# Minibinder substitutions against aminodeoxychorismate lyase

The target was aminodeoxychorismate lyase.

Target sequence: MTQGTQHSADDPRNADIRIWINGALKPRNEAVVSVFDSGFVLGDGVWEGFRVVDGHPAFLDAHLDRLFEGAKAIMLDIGLDRAGLTEAIYATLAANGMDDHAIRGDGVHVRLMVTRGVKRTPYQDPRVTIGPATIVIIPEYKAASTETASRGISLFTVHVRRGYPDVQDPKLNSHSKLNCITACIQAYTAGADEALMLDPHGFVATCNSTHFFIVRKGEVWTSTGEYCLGGITRGNVIAMCREAGIPIFEKSFSLTDVYGADEAFVTGTFAGVVPVHTVDGRRIRDGRGPLVERLQSLYRGLIARDAEARARLRVSASQ

Starting minibinder: MEYMRQRLTDQTMERLKRAAREVDDPALIAEFIRAAPPDQLQEILDVMPPEKRERVRAALEAGE

Backbone model:
Amino acid sequence: MTQGTQHSADDPRNADIRIWINGALKPRNEAVVSVFDSGFVLGDGVWEGFRVVDGHPAFLDAHLDRLFEGAKAIMLDIGLDRAGLTEAIYATLAANGMDDHAIRGDGVHVRLMVTRGVKRTPYQDPRVTIGPATIVIIPEYKAASTETASRGISLFTVHVRRGYPDVQDPKLNSHSKLNCITACIQAYTAGADEALMLDPHGFVATCNSTHFFIVRKGEVWTSTGEYCLGGITRGNVIAMCREAGIPIFEKSFSLTDVYGADEAFVTGTFAGVVPVHTVDGRRIRDGRGPLVERLQSLYRGLIARDAEARARLRVSASQ
Amino acid sequence: MEYMRQRLTDQTMERLKRAAREVDDPALIAEFIRAAPPDQLQEILDVMPPEKRERVRAALEAGE
Repeated sequence: MTQGTQHSADDPRNADIRIWINGALKPRNEAVVSVFDSGFVLGDGVWEGFRVVDGHPAFLDAHLDRLFEGAKAIMLDIGLDRAGLTEAIYATLAANGMDDHAIRGDGVHVRLMVTRGVKRTPYQDPRVTIGPATIVIIPEYKAASTETASRGISLFTVHVRRGYPDVQDPKLNSHSKLNCITACIQAYTAGADEALMLDPHGFVATCNSTHFFIVRKGEVWTSTGEYCLGGITRGNVIAMCREAGIPIFEKSFSLTDVYGADEAFVTGTFAGVVPVHTVDGRRIRDGRGPLVERLQSLYRGLIARDAEARARLRVSASQ
Repeated sequence: MEYMRQRLTDQTMERLKRAAREVDDPALIAEFIRAAPPDQLQEILDVMPPEKRERVRAALEAGE
């Protein structure tokens, strides 16, 4: 069984979840979209995924910033403003009993998807769209593996690359995910948990579903981000390193630099900070090293404080 | 059926008014506009001829 950073145990409560579709809270088995929806026809949309901590979406402002920026880049009007979308998220959590902080430890994750909406006919031109944007919010009981956070994962460097920004911009968090899916297939076919992907010039870029970092002689290195999604957890880790006085560099580096690293790790909004024990059959470090362990501790503090701040804002907004 | 009314942006309202004029399927129009708050819903209804408006209103009521 594969142990990638996105894997979680099945939770029988997920059979009964209510899913938001454009103002309706539908049972899971009734949550459908039109075959004429541009997201289905073309992958024409933007999306976000985030944890819910003590009943509050983690790093929500950053996620909404990225969502609205991506929608603007493809001239997609979401149809709601940030406040309206925030209320939709909370209404979805409340309908599922997931807004109660007593559910701490069970884990809740939200997938927020926005497509351009229903088209008159299957055609790529956005001007044939006739309906409002389709907004889907899927909450799930889904917890990251503590065993994976301790033992780590293996990576395989796949031949499919991240593309140039003027071909399909990797910064756009679109529904058009075949680049990442192809990388994922190549990784698990090679027996690895996830894919390490290179940029068009042969330097390390990122992973198929997470972002990649190495540690060399007390320095943390990651790619410049030119060929990467602007990862929320990536940004949080960079900021944490700077605040804690840990030397961190966004730079070009090669697989030789990776194989010689003292530690390696990946980051994601669901997984947090996860060690990488093996890359391309070369052992990096069994389990988490001291820097990864420190970053895991710092990240737990950061996400807890974000949830507390969000709770405070929620109370003020309801007054 | 549980749902929440959603205040729509000006750009979406313009698109829905166009759809209301041009799409000949009252049930589809009703599906597009069902979640709008009452003032925005009425604004969209008002761009249609009375006969079409009544068919869309009937489709909205049938979906309650």

All complex structures and effects on binding were computed rather than measured.

## 1. Positions 3 and 32

Changing Y to L at position 3 and F to M at 32 was predicted to weaken binding greatly. Binder Y3 had rested against target A24, and F32 against target V118, I130, G131 and P132. The variant could not be placed reliably, leaving the cost of losing each ring unresolved.

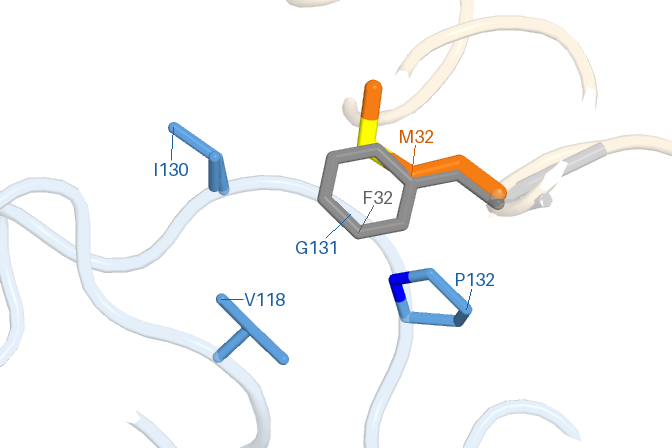
F to M at position 32 (old side chain gray, new orange) beside target V118 and I130–P132 (blue). In every panel, a dashed line is a polar contact in that particular model; the text follows the consensus of the predictions, so the two can differ.

## 2. Positions 2, 6, 22 and 28

This design combined E to K at position 2, Q to N at 6, E to D at 22 and L to M at 28, and was predicted to bind worse. Binder K2 lost the backbone hydrogen bond to target L25. N6 kept target L80 but lost W20, N22 and G23, while D22 lacked the salt bridge to target R120. Both shorter side chains may have lacked reach.

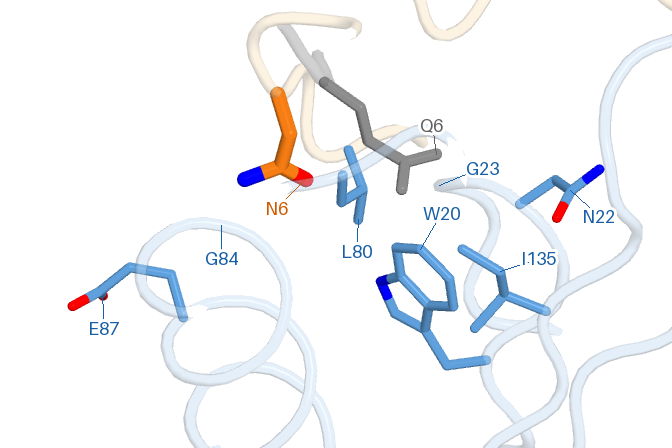
Q to N at position 6, with target W20, N22, G23 and L80.

## 3. Positions 4 and 6

Substituting M to P at position 4 and Q to Y at 6 gave an expected weaker binder. Binder M4 had contacted target W20, E87 and A91 and hydrogen-bonded through its backbone to G23. Proline, which has no amide hydrogen to donate, only grazed A91. Binder Y6 still met target W20 and L80.

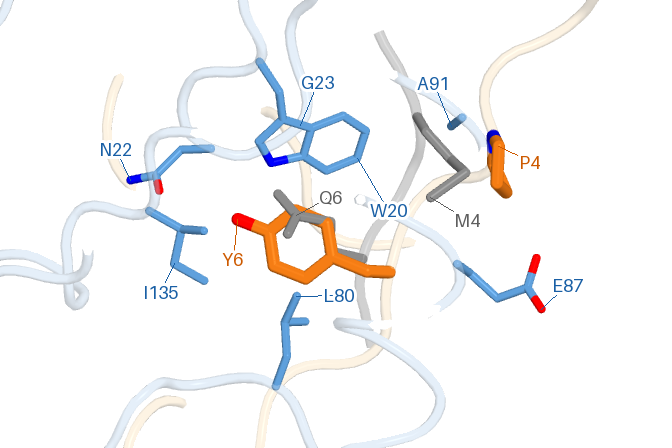
M to P at position 4 and Q to Y at 6, near target W20, G23 and L80.

## 4. Positions 3 and 16

Y to M at position 3 with L to V at 16 was predicted to bind much worse. Binder L16 had lain against target G131 and P132. Valine is shorter and less suited to helices, but without a dependable model neither substitution could be blamed.

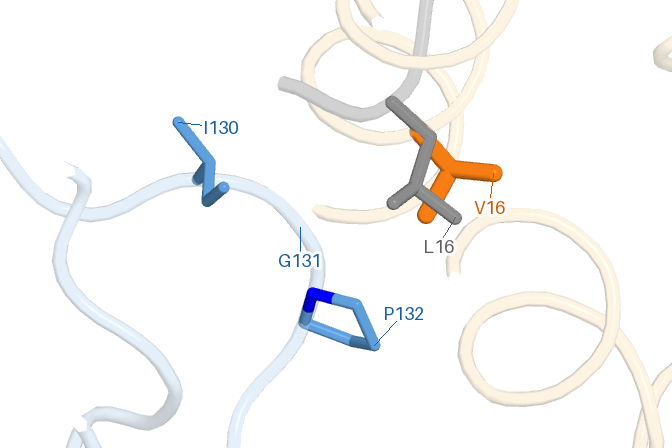
L to V at position 16, beside target I130–P132.

## 5. Positions 2, 4, 6 and 15

The substitutions E to K at position 2, M to G at 4, Q to R at 6 and R to Q at 15 were predicted to weaken binding. Binder K2 left the interface, and G4 lost its bond to target G23 and most contact with W20. New hydrogen bonds from binder R6 and Q15 to the backbones of target E87 and G131, respectively, apparently did not compensate.

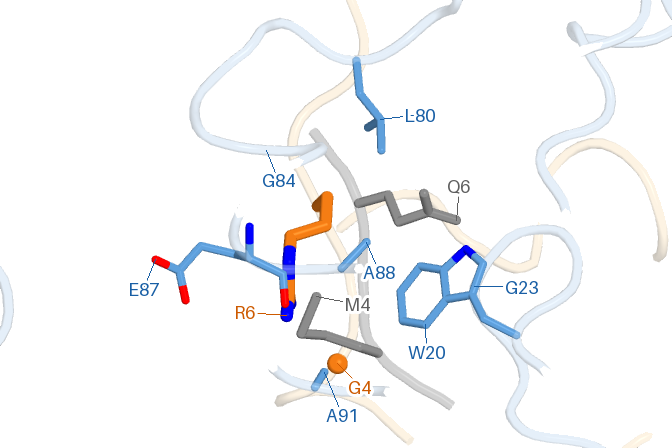
M to G at position 4 and Q to R at 6, near target W20, L80 and E87.

## 6. Positions 2, 11, 15 and 32

With E to W at position 2, Q to H at 11, R to L at 15 and F to Q at 32, the design was expected to be a far weaker binder. Binder W2 and L15 gained contacts, but Q32 lost target I130 and P132. A polar amide probably suited this nonpolar patch poorly.

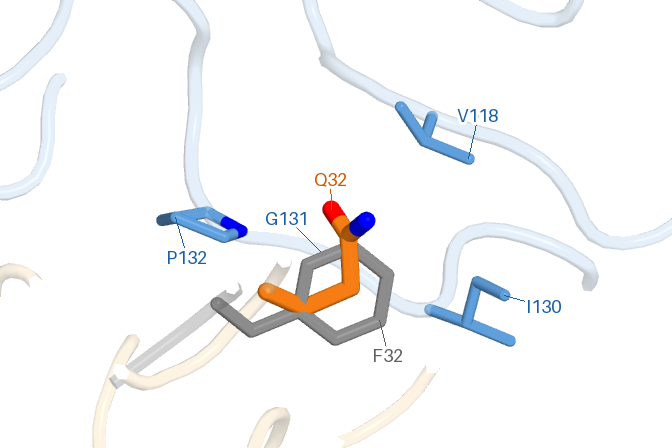
F to Q at position 32, beside target V118 and I130–P132.

## 7. Positions 4 and 19

M to V at position 4 with A to S at 19 was predicted to strengthen binding. Binder V4 gave up target E87 and A91 but retained W20 and the backbone bond to G23. Binder A19 had only brushed target I130, whereas S19 hydrogen-bonded to its backbone. That bond may have helped, although the substitutions were not separated. This design became the parent sequence.

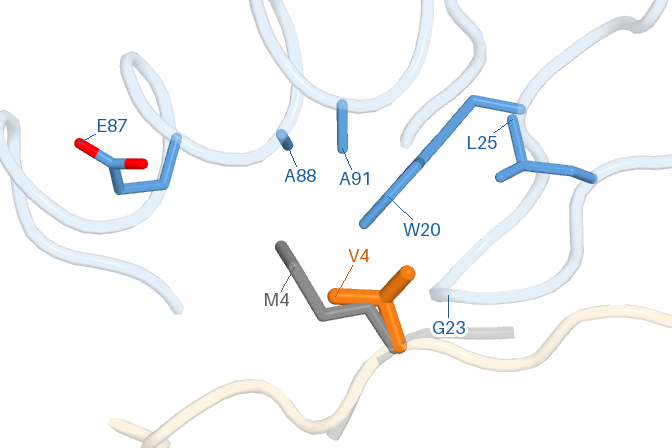
M to V at position 4, near target W20, G23, E87 and A91.

## 8. Positions 26, 27, 28 and 32

Changing P to D at position 26, A to S at 27, L to E at 28 and F to A at 32 was predicted to weaken binding. The first three binder positions had little or no target contact before or after. A32 only skimmed target I130–P132, suggesting that a methyl group could not replace the ring.

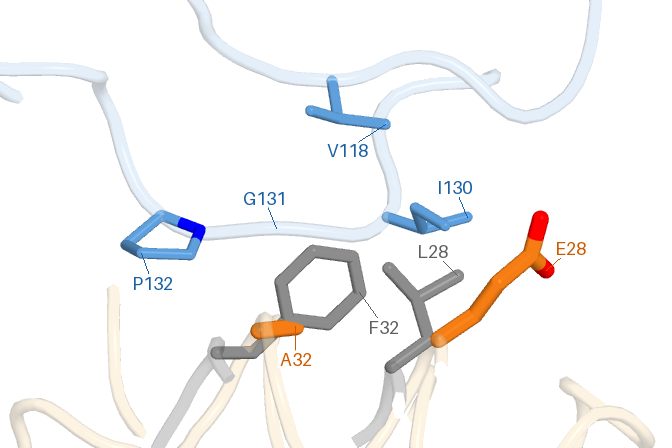
L to E at position 28 and F to A at 32, near target V118 and I130–P132.

## 9. Positions 2, 11, 15 and 35

A design carrying E to R at position 2, Q to D at 11, R to T at 15 and A to V at 35 was predicted to bind worse. Binder D11 placed a negative charge beside target D77, probably causing repulsion. R2 lost the bond to target L25, and T15 loosened contact with target T129 and I130, although V35 gained packing against target N22.

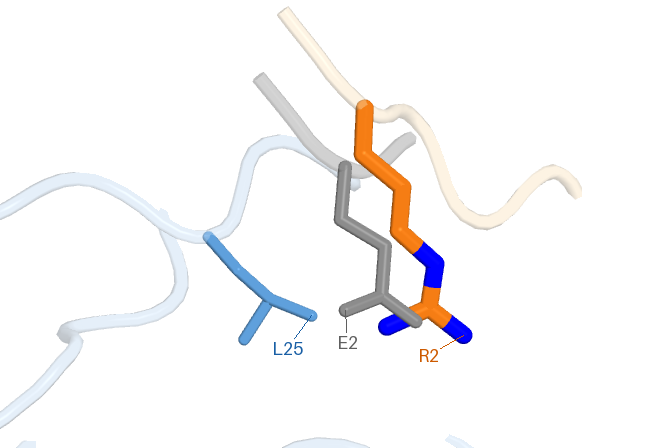
E to R at position 2, beside target L25.

## 10. Positions 3, 8, 15 and 32

Y to F at position 3, L to N at 8, R to K at 15 and F to L at 32 together gave an expected much weaker binder. Three of these substitutions were fairly conservative, but all three altered binder residues that packed against the target. No trustworthy arrangement emerged to show which mattered.

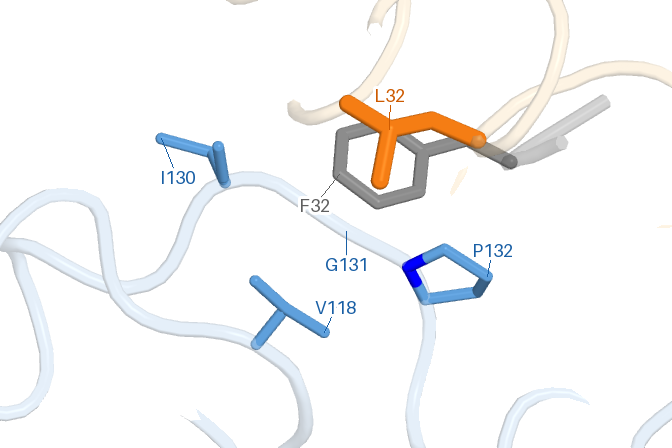
F to L at position 32, with target V118 and I130–P132.

## 11. Positions 9 and 28

T to V at position 9 and L to F at 28 were jointly predicted to weaken binding sharply. Binder T9 had hydrogen-bonded to target D77 and, through its backbone, to G79. Valine has a similar shape but no hydroxyl, a plausible explanation that the uncertain model could not confirm.

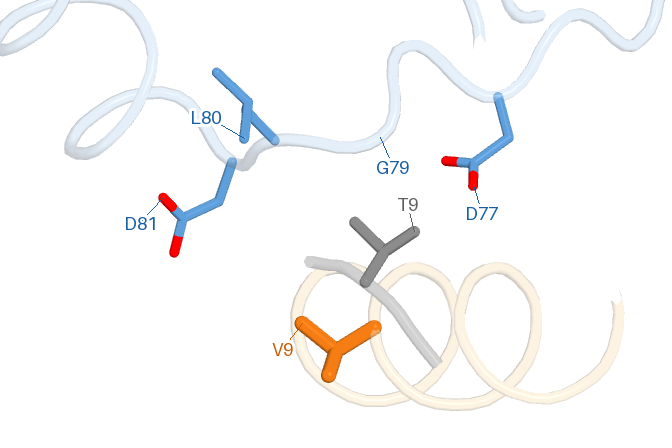
T to V at position 9, overlaid on the earlier pose near target D77, G79 and L80.

## 12. Positions 3, 8, 23 and 32

Substituting Y to G at position 3, L to K at 8, V to L at 23 and F to W at 32 gave a design predicted to bind far worse. Binder W32 kept the phenylalanine's partners. However, binder G3 lost target A24, L23 loosened against target I130, and the bond from binder E2 to target L25 disappeared. Glycine may have made the N-terminal segment too flexible.

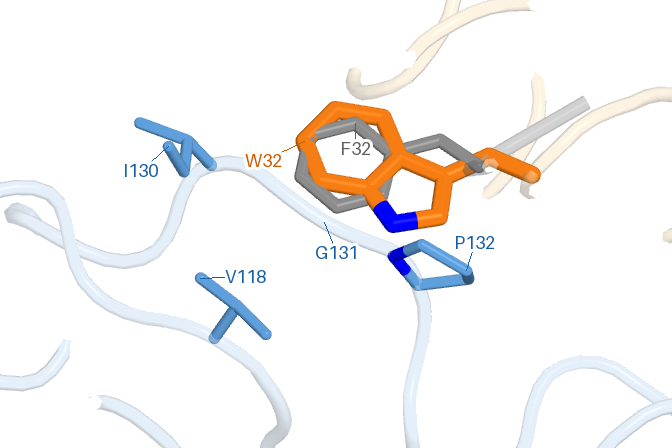
F to W at position 32, beside target V118 and I130–P132.

## 13. Positions 1, 3, 4 and 9

M to Y at position 1, Y to F at 3, V to Q at 4 and T to Y at 9 were predicted to weaken binding substantially. The original binder residues had contacted target K26, A24, W20 and D77, respectively. The variant's position was uncertain, so the cause remained unresolved.

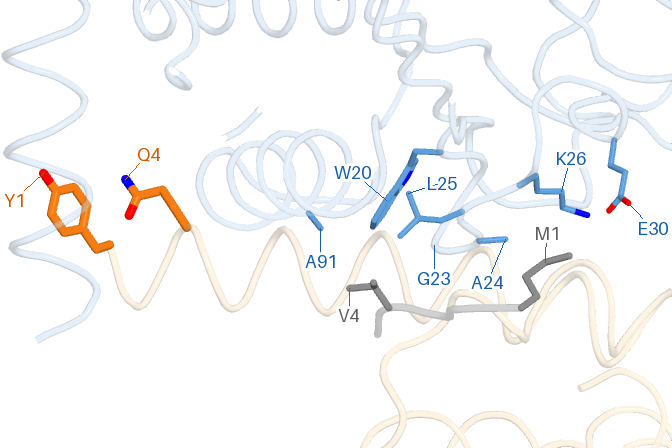
M to Y at position 1 and V to Q at 4, overlaid on the earlier pose near target W20 and K26.

## 14. Positions 4 and 16

The design with V to I at position 4 and L to Y at 16 was expected to be a much weaker binder. Both substitutions added bulk where the binder already met the target, at W20 and G131, respectively. Crowding was possible, but no reliable complex was obtained.

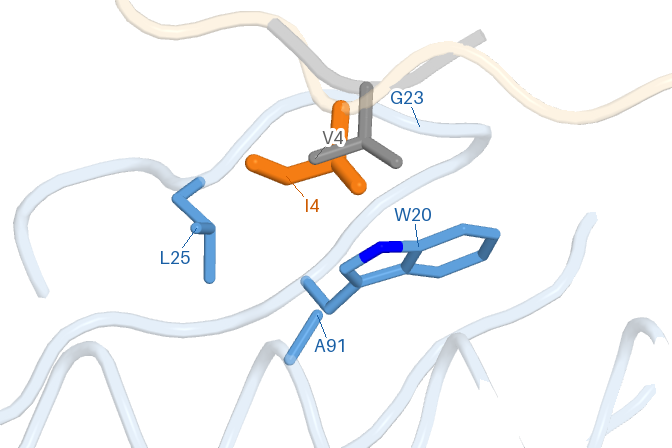
V to I at position 4, near target W20 and G23.

## 15. Positions 8 and 32

L to M at position 8 with F to L at 32 was predicted to bind worse. Binder position 8 remained at the margin of the interface, while L32 kept target I130 and G131 but lost V118 and P132. The smaller side chain's reduced coverage was the likelier cause.

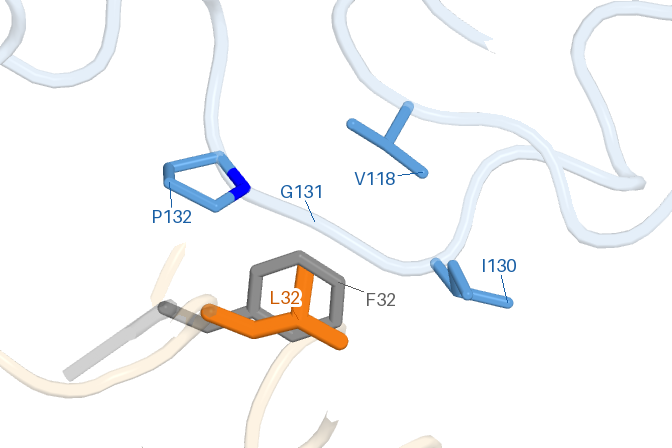
F to L at position 32, near target V118 and I130–P132.

## 16. Positions 15, 23, 28 and 32

Combining R to K at position 15, V to A at 23, L to F at 28 and F to L at 32 was predicted to weaken binding markedly. Binder K15 traded packing against target T129 and I130 for a hydrogen bond to the G131 backbone. Binder A23 lost target I130, and L32 retained only that residue. New contact between binder F28 and target I130 apparently could not offset these losses.

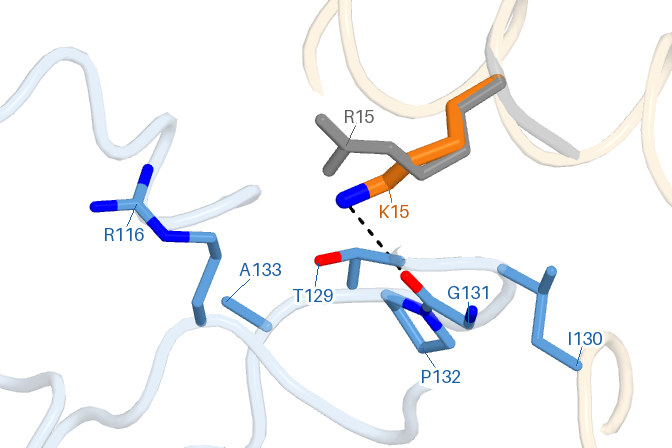
R to K at position 15, beside target T129–P132.

## 17. Positions 5, 6, 8 and 11

R to K at position 5, Q to V at 6, L to Y at 8 and Q to A at 11 gave a design predicted to bind better. Binder L8 had only grazed target G79 and L80, whereas Y8 lay against both and reached P132. Binder V6 kept target W20 and L80 with a nonpolar side chain, A11 largely withdrew from target D77, and position 5 remained outside the interface. The tyrosine's added coverage plausibly helped, but was not isolated. All four substitutions were kept.

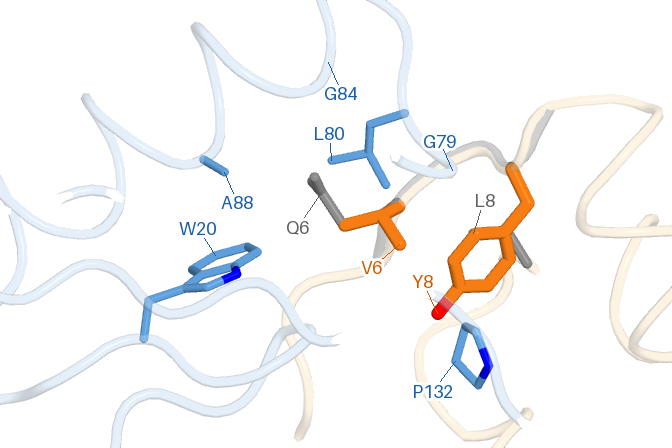
Q to V at position 6 and L to Y at 8, with target W20, G79, L80 and P132.

Design 17, which also carried the substitutions of design 7, was the best overall. It had a confidently modelled interface and was predicted to bind far better than the starting minibinder.

Final sequence: MEYVKVRYTDATMERLKRSAREVDDPALIAEFIRAAPPDQLQEILDVMPPEKRERVRAALEAGE

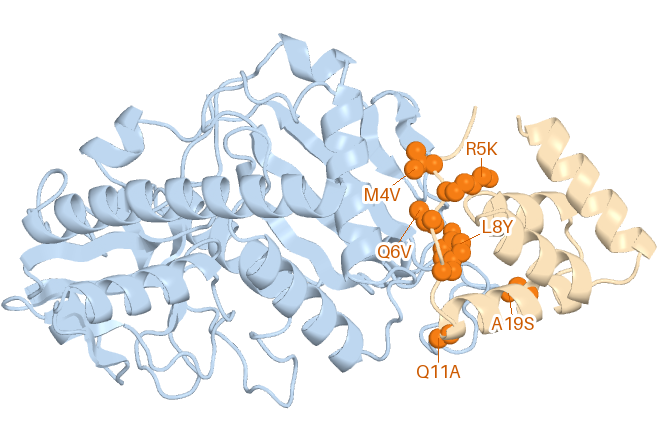
The final complex, with the target pale blue, the binder pale orange and substituted side chains as orange spheres.

## What the predictions favored

Along the binder's N-terminal loop, the predictions favored Y3 against target G23 and A24, compact nonpolar V4 and V6 against target W20, and an aromatic Y8 spanning target G79, L80 and P132. Backbone hydrogen bonds joined binder V4 to target G23 and binder T9 to target G79, while the hydroxyl-bearing T9 and T12 engaged target D77.

Around target V118 and T129–P132, they favored a broad ring at binder F32, packing from R15, L16 and V23, and a small polar S19 bonded to the target I130 backbone. The long acidic side chain of binder E22 reached target R120.

Changes to avoid, on these predictions, included replacing binder Y3, T9 or F32, putting proline or glycine at position 4, and placing an acid at position 11 beside target D77. Because every design changed several residues, these preferences were inferences from combinations.